# Designing a minibinder against a plasmid stabilization protein

An arginine near the start of a helix marks the binding site on this plasmid stabilization protein from Pseudomonadota. The starting design, a 73-residue minibinder, meets it with acidic side chains. All structures and binding outcomes here come from computation rather than experiment.

Target sequence: MRVRLSRRAETDLIEITDFIALDNSERASEFEDGLLEHAHKIAQAPLGYVERPELKKGIRSCAHGAYVIFFTIDDQGVRIERILHGARDLGSSRDSVAPRTSDAELL

Starting design: MKKKIIGKAKRLAKLYYVLVVDNGLSSEEEKEKKVKQKFKDVLSQILSADDPEEKYEEVREKLLDEAHKYIDN

The predicted pose of the binder on its target:
């Protein structure tokens, strides 16, 4: 399947790599390569990844280190929708036993 | 200061080529050559501007818009 990034996911990746580059430019480049390689791996068998319908209809997720890759599947392939940091961007799941509207809002 | 912008331009050029041309390239060697050329073009535009950080943001948005035209069309 083909891999595409949403415009928001492209911005997510740029912001992450710019942040890493403040400390280590080579690590930033390695993160970019690793993320894009992982996206191609997802596209090889995208139905094997966990669905998160409580966050958004059709959304699936895959962990990538401290980040989570959120994606959808359509007739053209896999679309990466967001790349979010688990601790920084996603809300506290234990305090949010009620609906996690803040997490869904990010999608 | 120049190293920060150079790094940003390099990563932007790589991202652009993965988005637009990665599926069409037959080898890592061809990908590297095209990424290097795109990096030089991007860097030239940024460093010739009065405000390189502002120009980087402008170039980034144009390249991402261009990439989406290719993918969506």
């Amino acid at each position: 399947m083909r891999v595409r990034l949403s415009r928001r996911a492209e911005t997510d990746l740029i912001e992450i790599t710019d942040f890493i580059a403040l400390d280590n430019s080579e690590r930033a480049s390695e993160f970019e390569d690793g993320l894009l390689e992982h996206a191609h791996k997802i596209a090889q068998a995208p139905l094997g990844y966990v669905e998160r319908p409580e966050l958004k209809k059709g959304i699936r997720s895959c962990a990538h280190g401290a980040y989570v890759i959120f994606f959808t599947i359509d007739d053209q392939g896999v679309r990466i929708e967001r790349i979010l940091h688990g601790a920084r961007d996603l809300g506290s799941s234990r305090d949010s036993v009620a609906p996690r509207t803040s997490d869904a809002e990010l999608l | 200061m120049k190293k920060k912008i150079i790094g940003k331009a390099k990563r932007l050029a790589k991202l652009y080529y993965v988005l637009v041309v990665d599926n069409g390239l037959s080898s890592e060697e061809e990908k590297e050559k095209k990424v290097k050329q795109k990096f030089k073009d991007v860097l030239s535009q940024i460093l010739s501007a009065d405000d390189p950080e502002e120009k980087y943001e402008e170039v980034r948005e144009k390249l991402l818009d261009e990439a989406h035209k290719y993918i969506d069309n």

The arginine is target R7. The binder's third helix lies against it, while the first reaches across target I14 and L36. Edits always name binder residues. Each variant is made from and compared with the current lead, initially the starting design, and its edits are dropped unless it takes over.

## The binder's two contact helices

Is L15F+Y56F predicted to strengthen or weaken binding? Binder L15, in the first helix, packs against target I14 and L36. Binder Y56, in the third, grazes target I14 and D18.

Result: Predicted to weaken it greatly. The variant has no reliable placement on the target. A ring may be too bulky at position 15, though the loss of the tyrosine hydroxyl could also contribute.

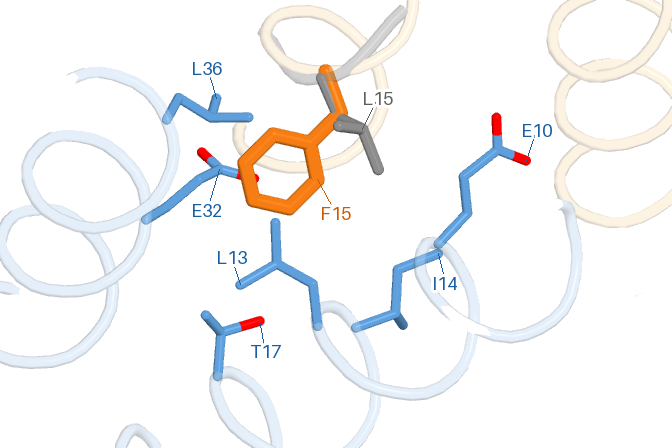
L15F laid onto the earlier design's pose near target I14 and L36, with the old side chain gray, the new one orange and target residues blue. These views use one predicted model apiece and draw its polar contacts as dashes; the text goes by what most predictions agree on, which may be fewer bonds.

What does R11K+L19Q+H68A do to the modelled strength of the complex? Binder R11 forms a salt bridge with target D18 and touches A28 and E32. Binder L19 rests on target L5 and E10, while binder H68 lies against target S6, R7 and E10, hydrogen-bonding to the last.

Result: Weakens it sharply, leaving the binding geometry uncertain. Alanine cannot make histidine's hydrogen bond, glutamine is more polar than leucine, and lysine is shorter than arginine. Any of these could be responsible.

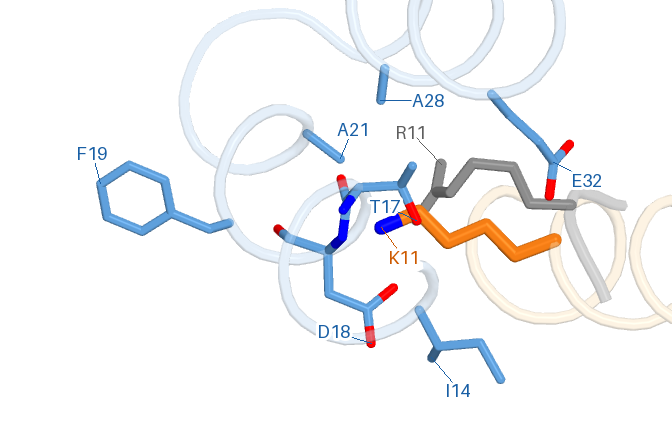
R11K laid onto the earlier design's pose, near target T17, D18, A28 and E32.

Gain, loss or no change from K14N+Y56L+L64H? Binder K14 hydrogen-bonds to target S29 and pairs with D33. Binder Y56 skims target I14 and D18, and binder L64 lies on target R7 and E10.

Result: A large predicted loss, with no dependable docking. Asparagine lacks lysine's charge and reach, and histidine may sit less comfortably than leucine on the target's side-chain stems, but the effects cannot be separated.

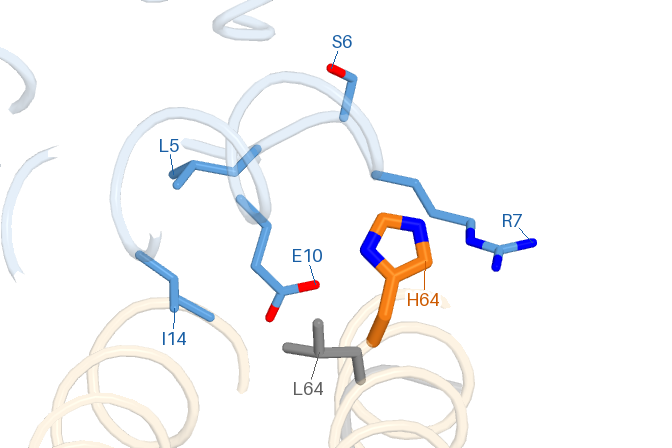
L64H with target R7, E10 and I14.

## The third helix and its neighbours

Should we expect M1N+D65N to boost binding? Binder M1, at the chain's tip, has no lasting target contact. Binder D65 forms a salt bridge with target R7.

Result: Yes, a boost is predicted, and this variant becomes the current lead. Binder N65 holds target R7 through a neutral hydrogen bond, while binder N1 makes no steady contact. These contacts do not explain the gain, and neither edit can claim it alone.

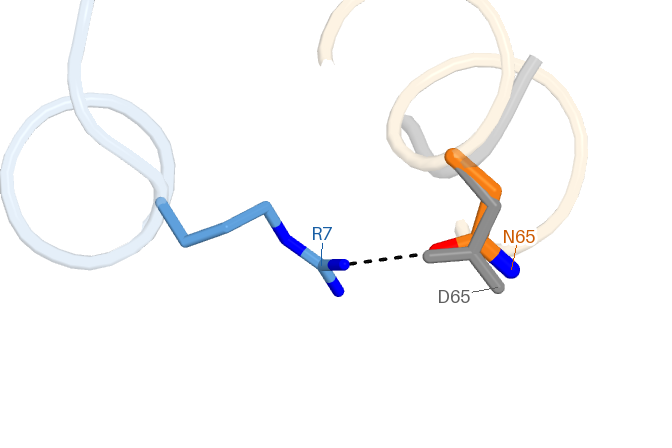
D65N beside target R7.

True or false: the A67Q variant is predicted to bind less tightly than the current lead. Binder A67, in the third helix, just brushes target E10.

Result: True, much less tightly. No trustworthy arrangement of the complex emerges. Alanine probably lets the helix lie close to the target, where glutamine would need more room.

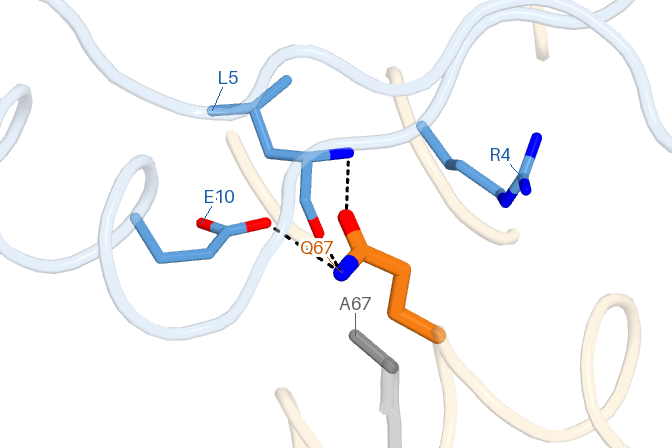
A67Q with target R4, L5 and E10.

Is R11I+Y56V+Y70D likely to strengthen binding? Binder R11 pairs with target D18 and lies along T17, A28 and E32. Binder Y56 lightly touches target I14, and binder Y70 has no steady partner on the target.

Result: No, it is predicted to weaken it severely, and the binder's position becomes unclear. Isoleucine cannot form the salt bridge, and all three new residues favor helices relatively poorly, so both interface and fold may suffer.

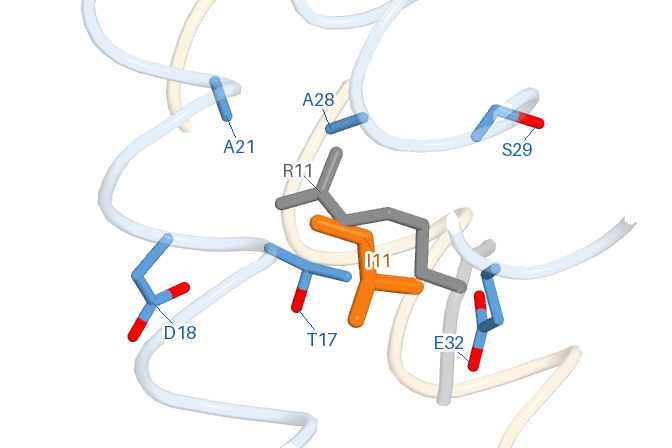
R11I with target T17, D18, A28 and E32.

## Along the first helix

Is V18F predicted to strengthen or weaken binding? Binder V18 touches only target L36.

Result: Predicted to strengthen it, so F18 joins the current lead. The ring keeps target L36 and reaches V3, L5 and H40. It appears to fill a largely nonpolar hollow between strand and helix that valine is too short to cover. That evidently outweighs the packing lost by binder L19 on target L5 and L36, and by binder K14 on target D33.

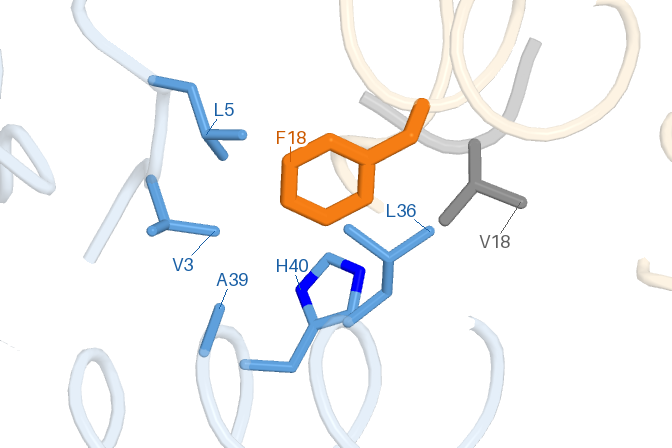
V18F among target V3, L5, L36, A39 and H40.

What does R11L+D72E do to the computed strength of the complex? Binder R11 bridges to target D18 and rests on T17, A28 and E32. Binder D72, near the chain's end, has no steady contact in this lead.

Result: Weakens it. Binder L11 packs against target A28, S29 and E32 but gives up T17 and D18, and binder K14 loses its salt bridge to target E32. Binder E72 finds no partner. Lost charge pairing is the likeliest cause, although the edits are not tested apart.

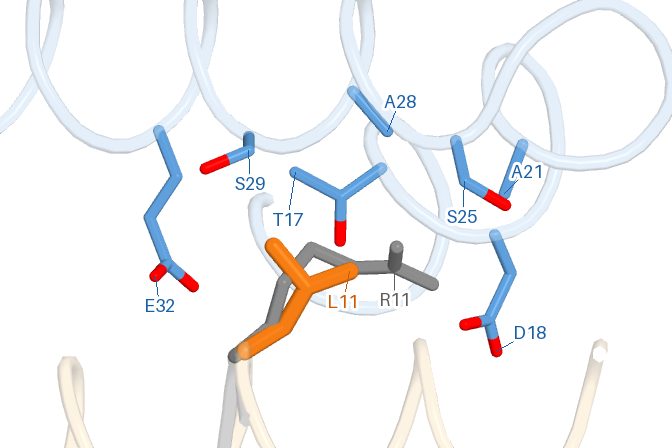
R11L with target T17, D18, A28, S29 and E32.

Gain, loss or no change from L15R? Binder L15 sits against target I14.

Result: A heavy predicted loss, with no convincing bound position. Arginine probably pushes a long, charged group into nonpolar surroundings. Together with the earlier phenylalanine variant, this suggests a snug site suited to leucine.

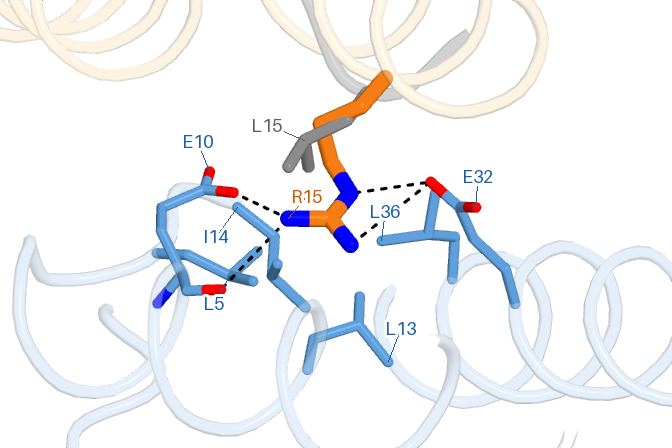
L15R with target L13, I14 and L36.

Should we expect R11N+L15R+L19Y to boost binding? Binder R11 pairs with target D18 and touches T17, A28 and E32. Binder L15 contacts target I14, and binder L19 contacts target E10.

Result: No, expect a steep decline, again without a well-defined complex. L15R is very damaging alone, so this variant says little about the other edits.

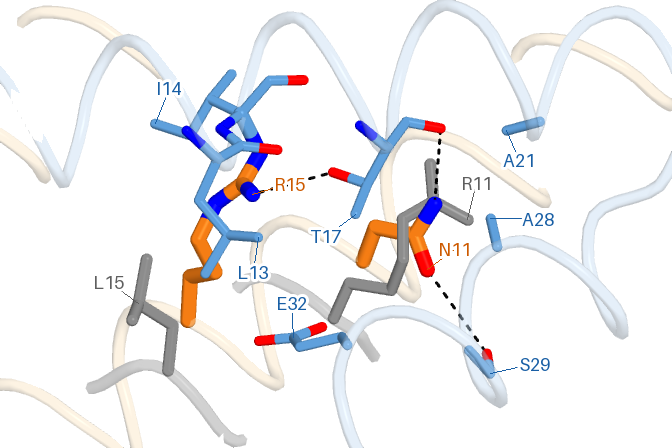
R11N and L15R with target I14, T17, A28 and E32.

True or false: the G7K variant is predicted to bind less tightly than the current lead. Binder G7, early in the first helix, only grazes target S25.

Result: True, by a wide margin. Binder K7 packs against target S25, but binder R11 loses its contact with target T17. Glycine may allow a close approach that a long side chain disturbs, so an added contact need not help.

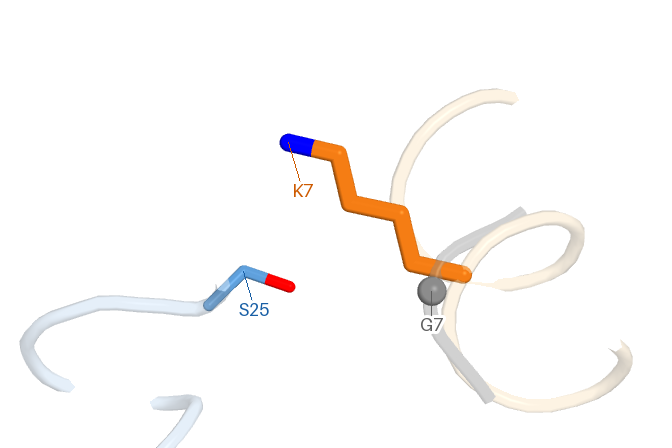
G7K beside target S25.

Is K8N likely to strengthen binding? Binder K8 makes slight contact with target D18.

Result: No, it is predicted to weaken it greatly. Binder N8 still skims target D18, while binder R60 gains a salt bridge to that residue and binder L64 gains packing on target I14. These contacts do not account for the drop. Losing a positive charge near the aspartate may matter, as may asparagine's poorer fit in helices.

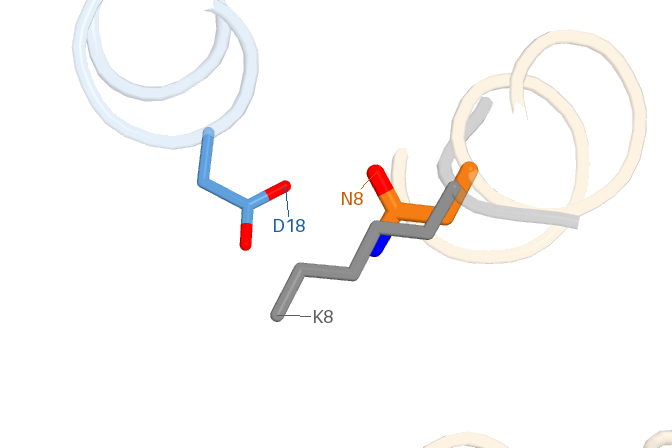
K8N beside target D18.

## The rim and the centre

Is A9V+K34E+N65D predicted to strengthen or weaken binding? Binder A9 and K34, in the first and second helices, have no lasting target contacts. Binder N65 hydrogen-bonds to target R7.

Result: Predicted to strengthen it, and all three edits enter the current lead. Binder D65 restores the salt bridge to target R7, binder H68 gains packing on target S6, and binder V9 and E34 make no steady contact. The opposite swap at position 65 also belonged to an improved variant, so the salt bridge cannot simply take the credit.

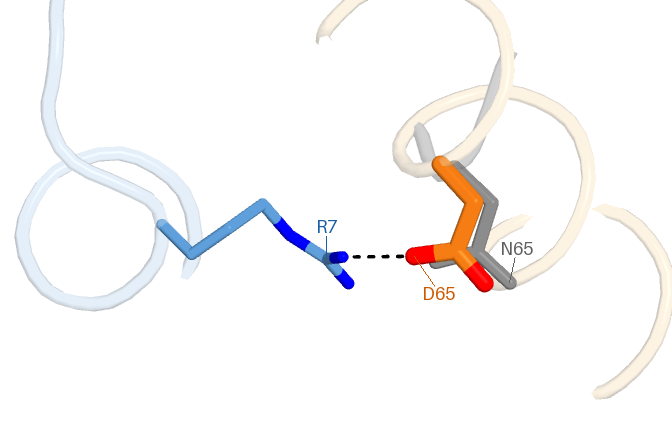
N65D beside target R7.

What does R11L+L64M+H68T do to the modelled strength of the complex? Binder R11 pairs with target D18 and touches T17, A28 and E32. Binder L64 rests on target R7 and E10. Binder H68 covers both of those and target S6, with a hydrogen bond to E10.

Result: Weakens it. Binder L11 adds target S29 but loses the salt bridge, and binder M64 extends to target I14. Binder T68 keeps the hydrogen bond without histidine's packing. Target L5 passes from binder F18 to binder L19. The new packing apparently fails to repay the losses.

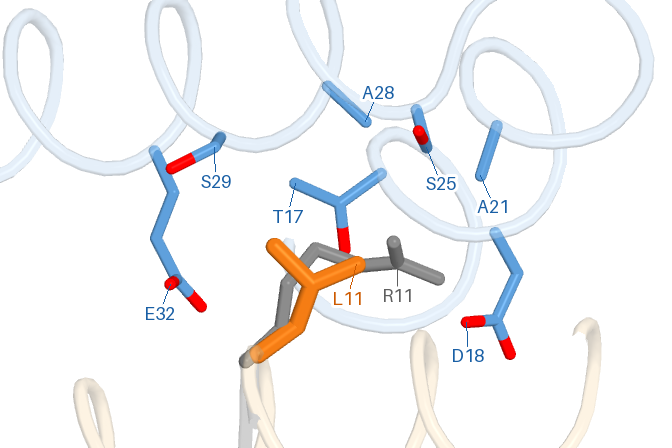
R11L with target T17, D18, A28, S29 and E32.

Gain, loss or no change from V20I? Binder V20, in the first helix, has no steady contact with the target.

Result: No notable change is predicted, and the current lead stays. Binder I20 makes no steady contact either, so the extra carbon presumably has little bearing on the interface.

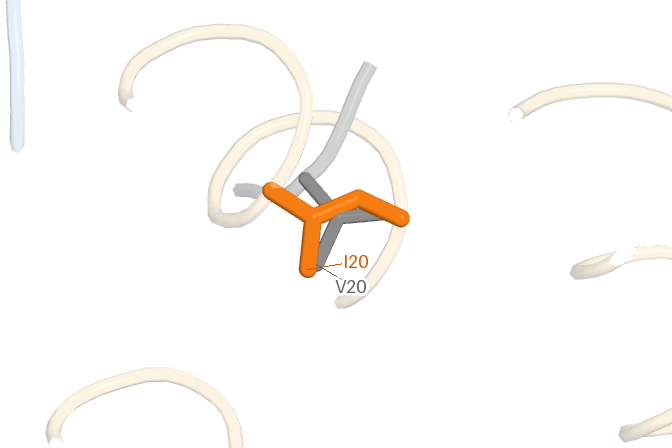
V20I, with no target residue close enough to be drawn.

## Around target I14, D18 and L36

Should we expect L15F+R60E to boost binding? Binder L15 and R60 both lean on target I14, from the first and third helices.

Result: No, expect a large decline. Binder F15 touches target L5, E10, L13, I14 and L36, and binder E60 keeps I14, but binder E61 loses its salt bridge to target R7. The ring may crowd the interface despite its wider contact, or the glutamate may be repelled by nearby target acids.

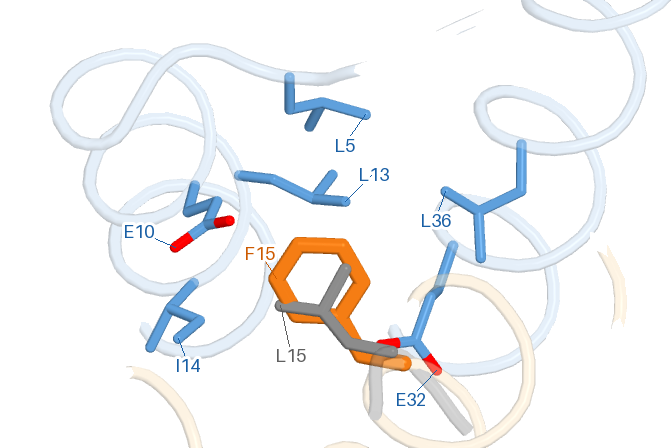
L15F among target L5, E10, L13, I14 and L36.

True or false: the K8L+R11K+L25A variant is predicted to bind less tightly than the current lead. Binder K8 rests on target D18. Binder R11 pairs with that aspartate and touches target T17, A28 and E32. Binder L25, in a loop, has no steady target contact.

Result: True, far less tightly. Binder L8 still touches target D18, and binder K11 keeps the salt bridge and hydrogen-bonds to target T17, but leaves E32. Binder A25 finds no partner. Binder Y56 and R60 engage target D18, while salt bridges break between binder K14 and target E32 and between binder E61 and target R7. As with K8N, removing the charge at position 8 may contribute.

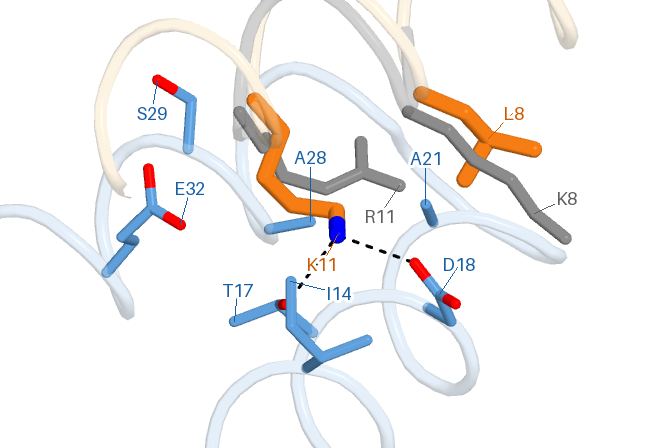
R11K and K8L with target T17, D18, A28 and E32.

Is K10D+F18V+E32K likely to strengthen binding? Binder F18 packs against target L5, L36 and H40. Binder K10 and E32 have no lasting target contacts.

Result: No, it is predicted to weaken it. Binder V18 reaches only target L36, although binder L19 regains target L5. Neither charge reversal creates a contact. Since V18F helps alone, removing the ring probably explains much of the decline.

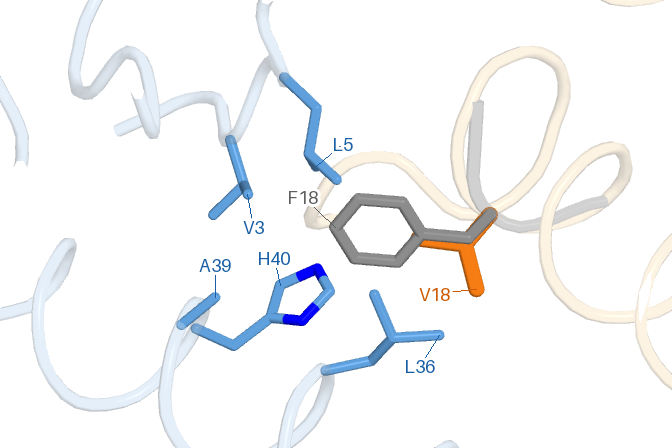
F18V with target L5, L36 and H40.

## The whole interface

The best design overall is the A9V+K34E+N65D variant. It differs from the start by M1N+A9V+V18F+K34E, with position 65 back to aspartate. Its modelled interface is confident, and its predicted binding is far better than the start's.

Final design: NKKKIIGKVKRLAKLYYFLVVDNGLSSEEEKEKEVKQKFKDVLSQILSADDPEEKYEEVREKLLDEAHKYIDN

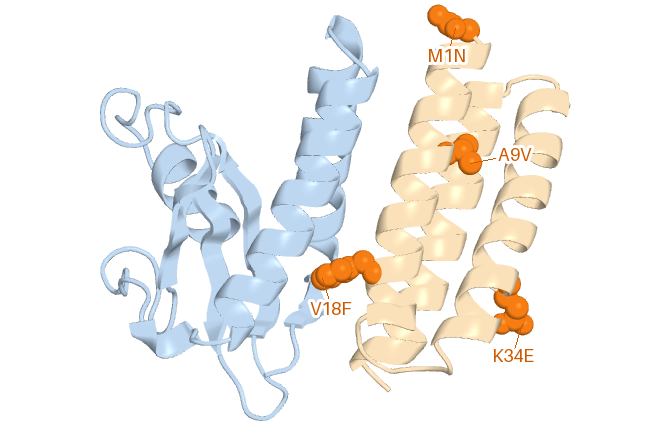
The final complex, with the target pale blue, the binder pale orange and side chains that differ from the start shown as orange spheres.

The predictions favor a large aromatic residue at binder position 18, against target L5, L36 and H40, and leucine at position 15, against target I14. Along the same helix they favor long, positive side chains: binder K8 and R11 near target D18, and binder K14 near target S29, E32 and D33. The case for R11 and K14 rests on combined edits.

On the third helix, the favored design meets target R7 with the acids E61 and D65, though asparagine also serves at position 65. Binder L64 and H68 cover target R7 and E10, with the histidine supplying a hydrogen bond. At the chain's end, binder I71 contacts target R2 and R4, and binder D72 pairs with target R79.

The predictions disfavor long side chains at binder positions 7 and 67, arginine and probably phenylalanine at 15, and neutral replacements at 8 and 11. Added bulk appears to pay where the target has nonpolar space to fill, and to cost where the helices already lie close.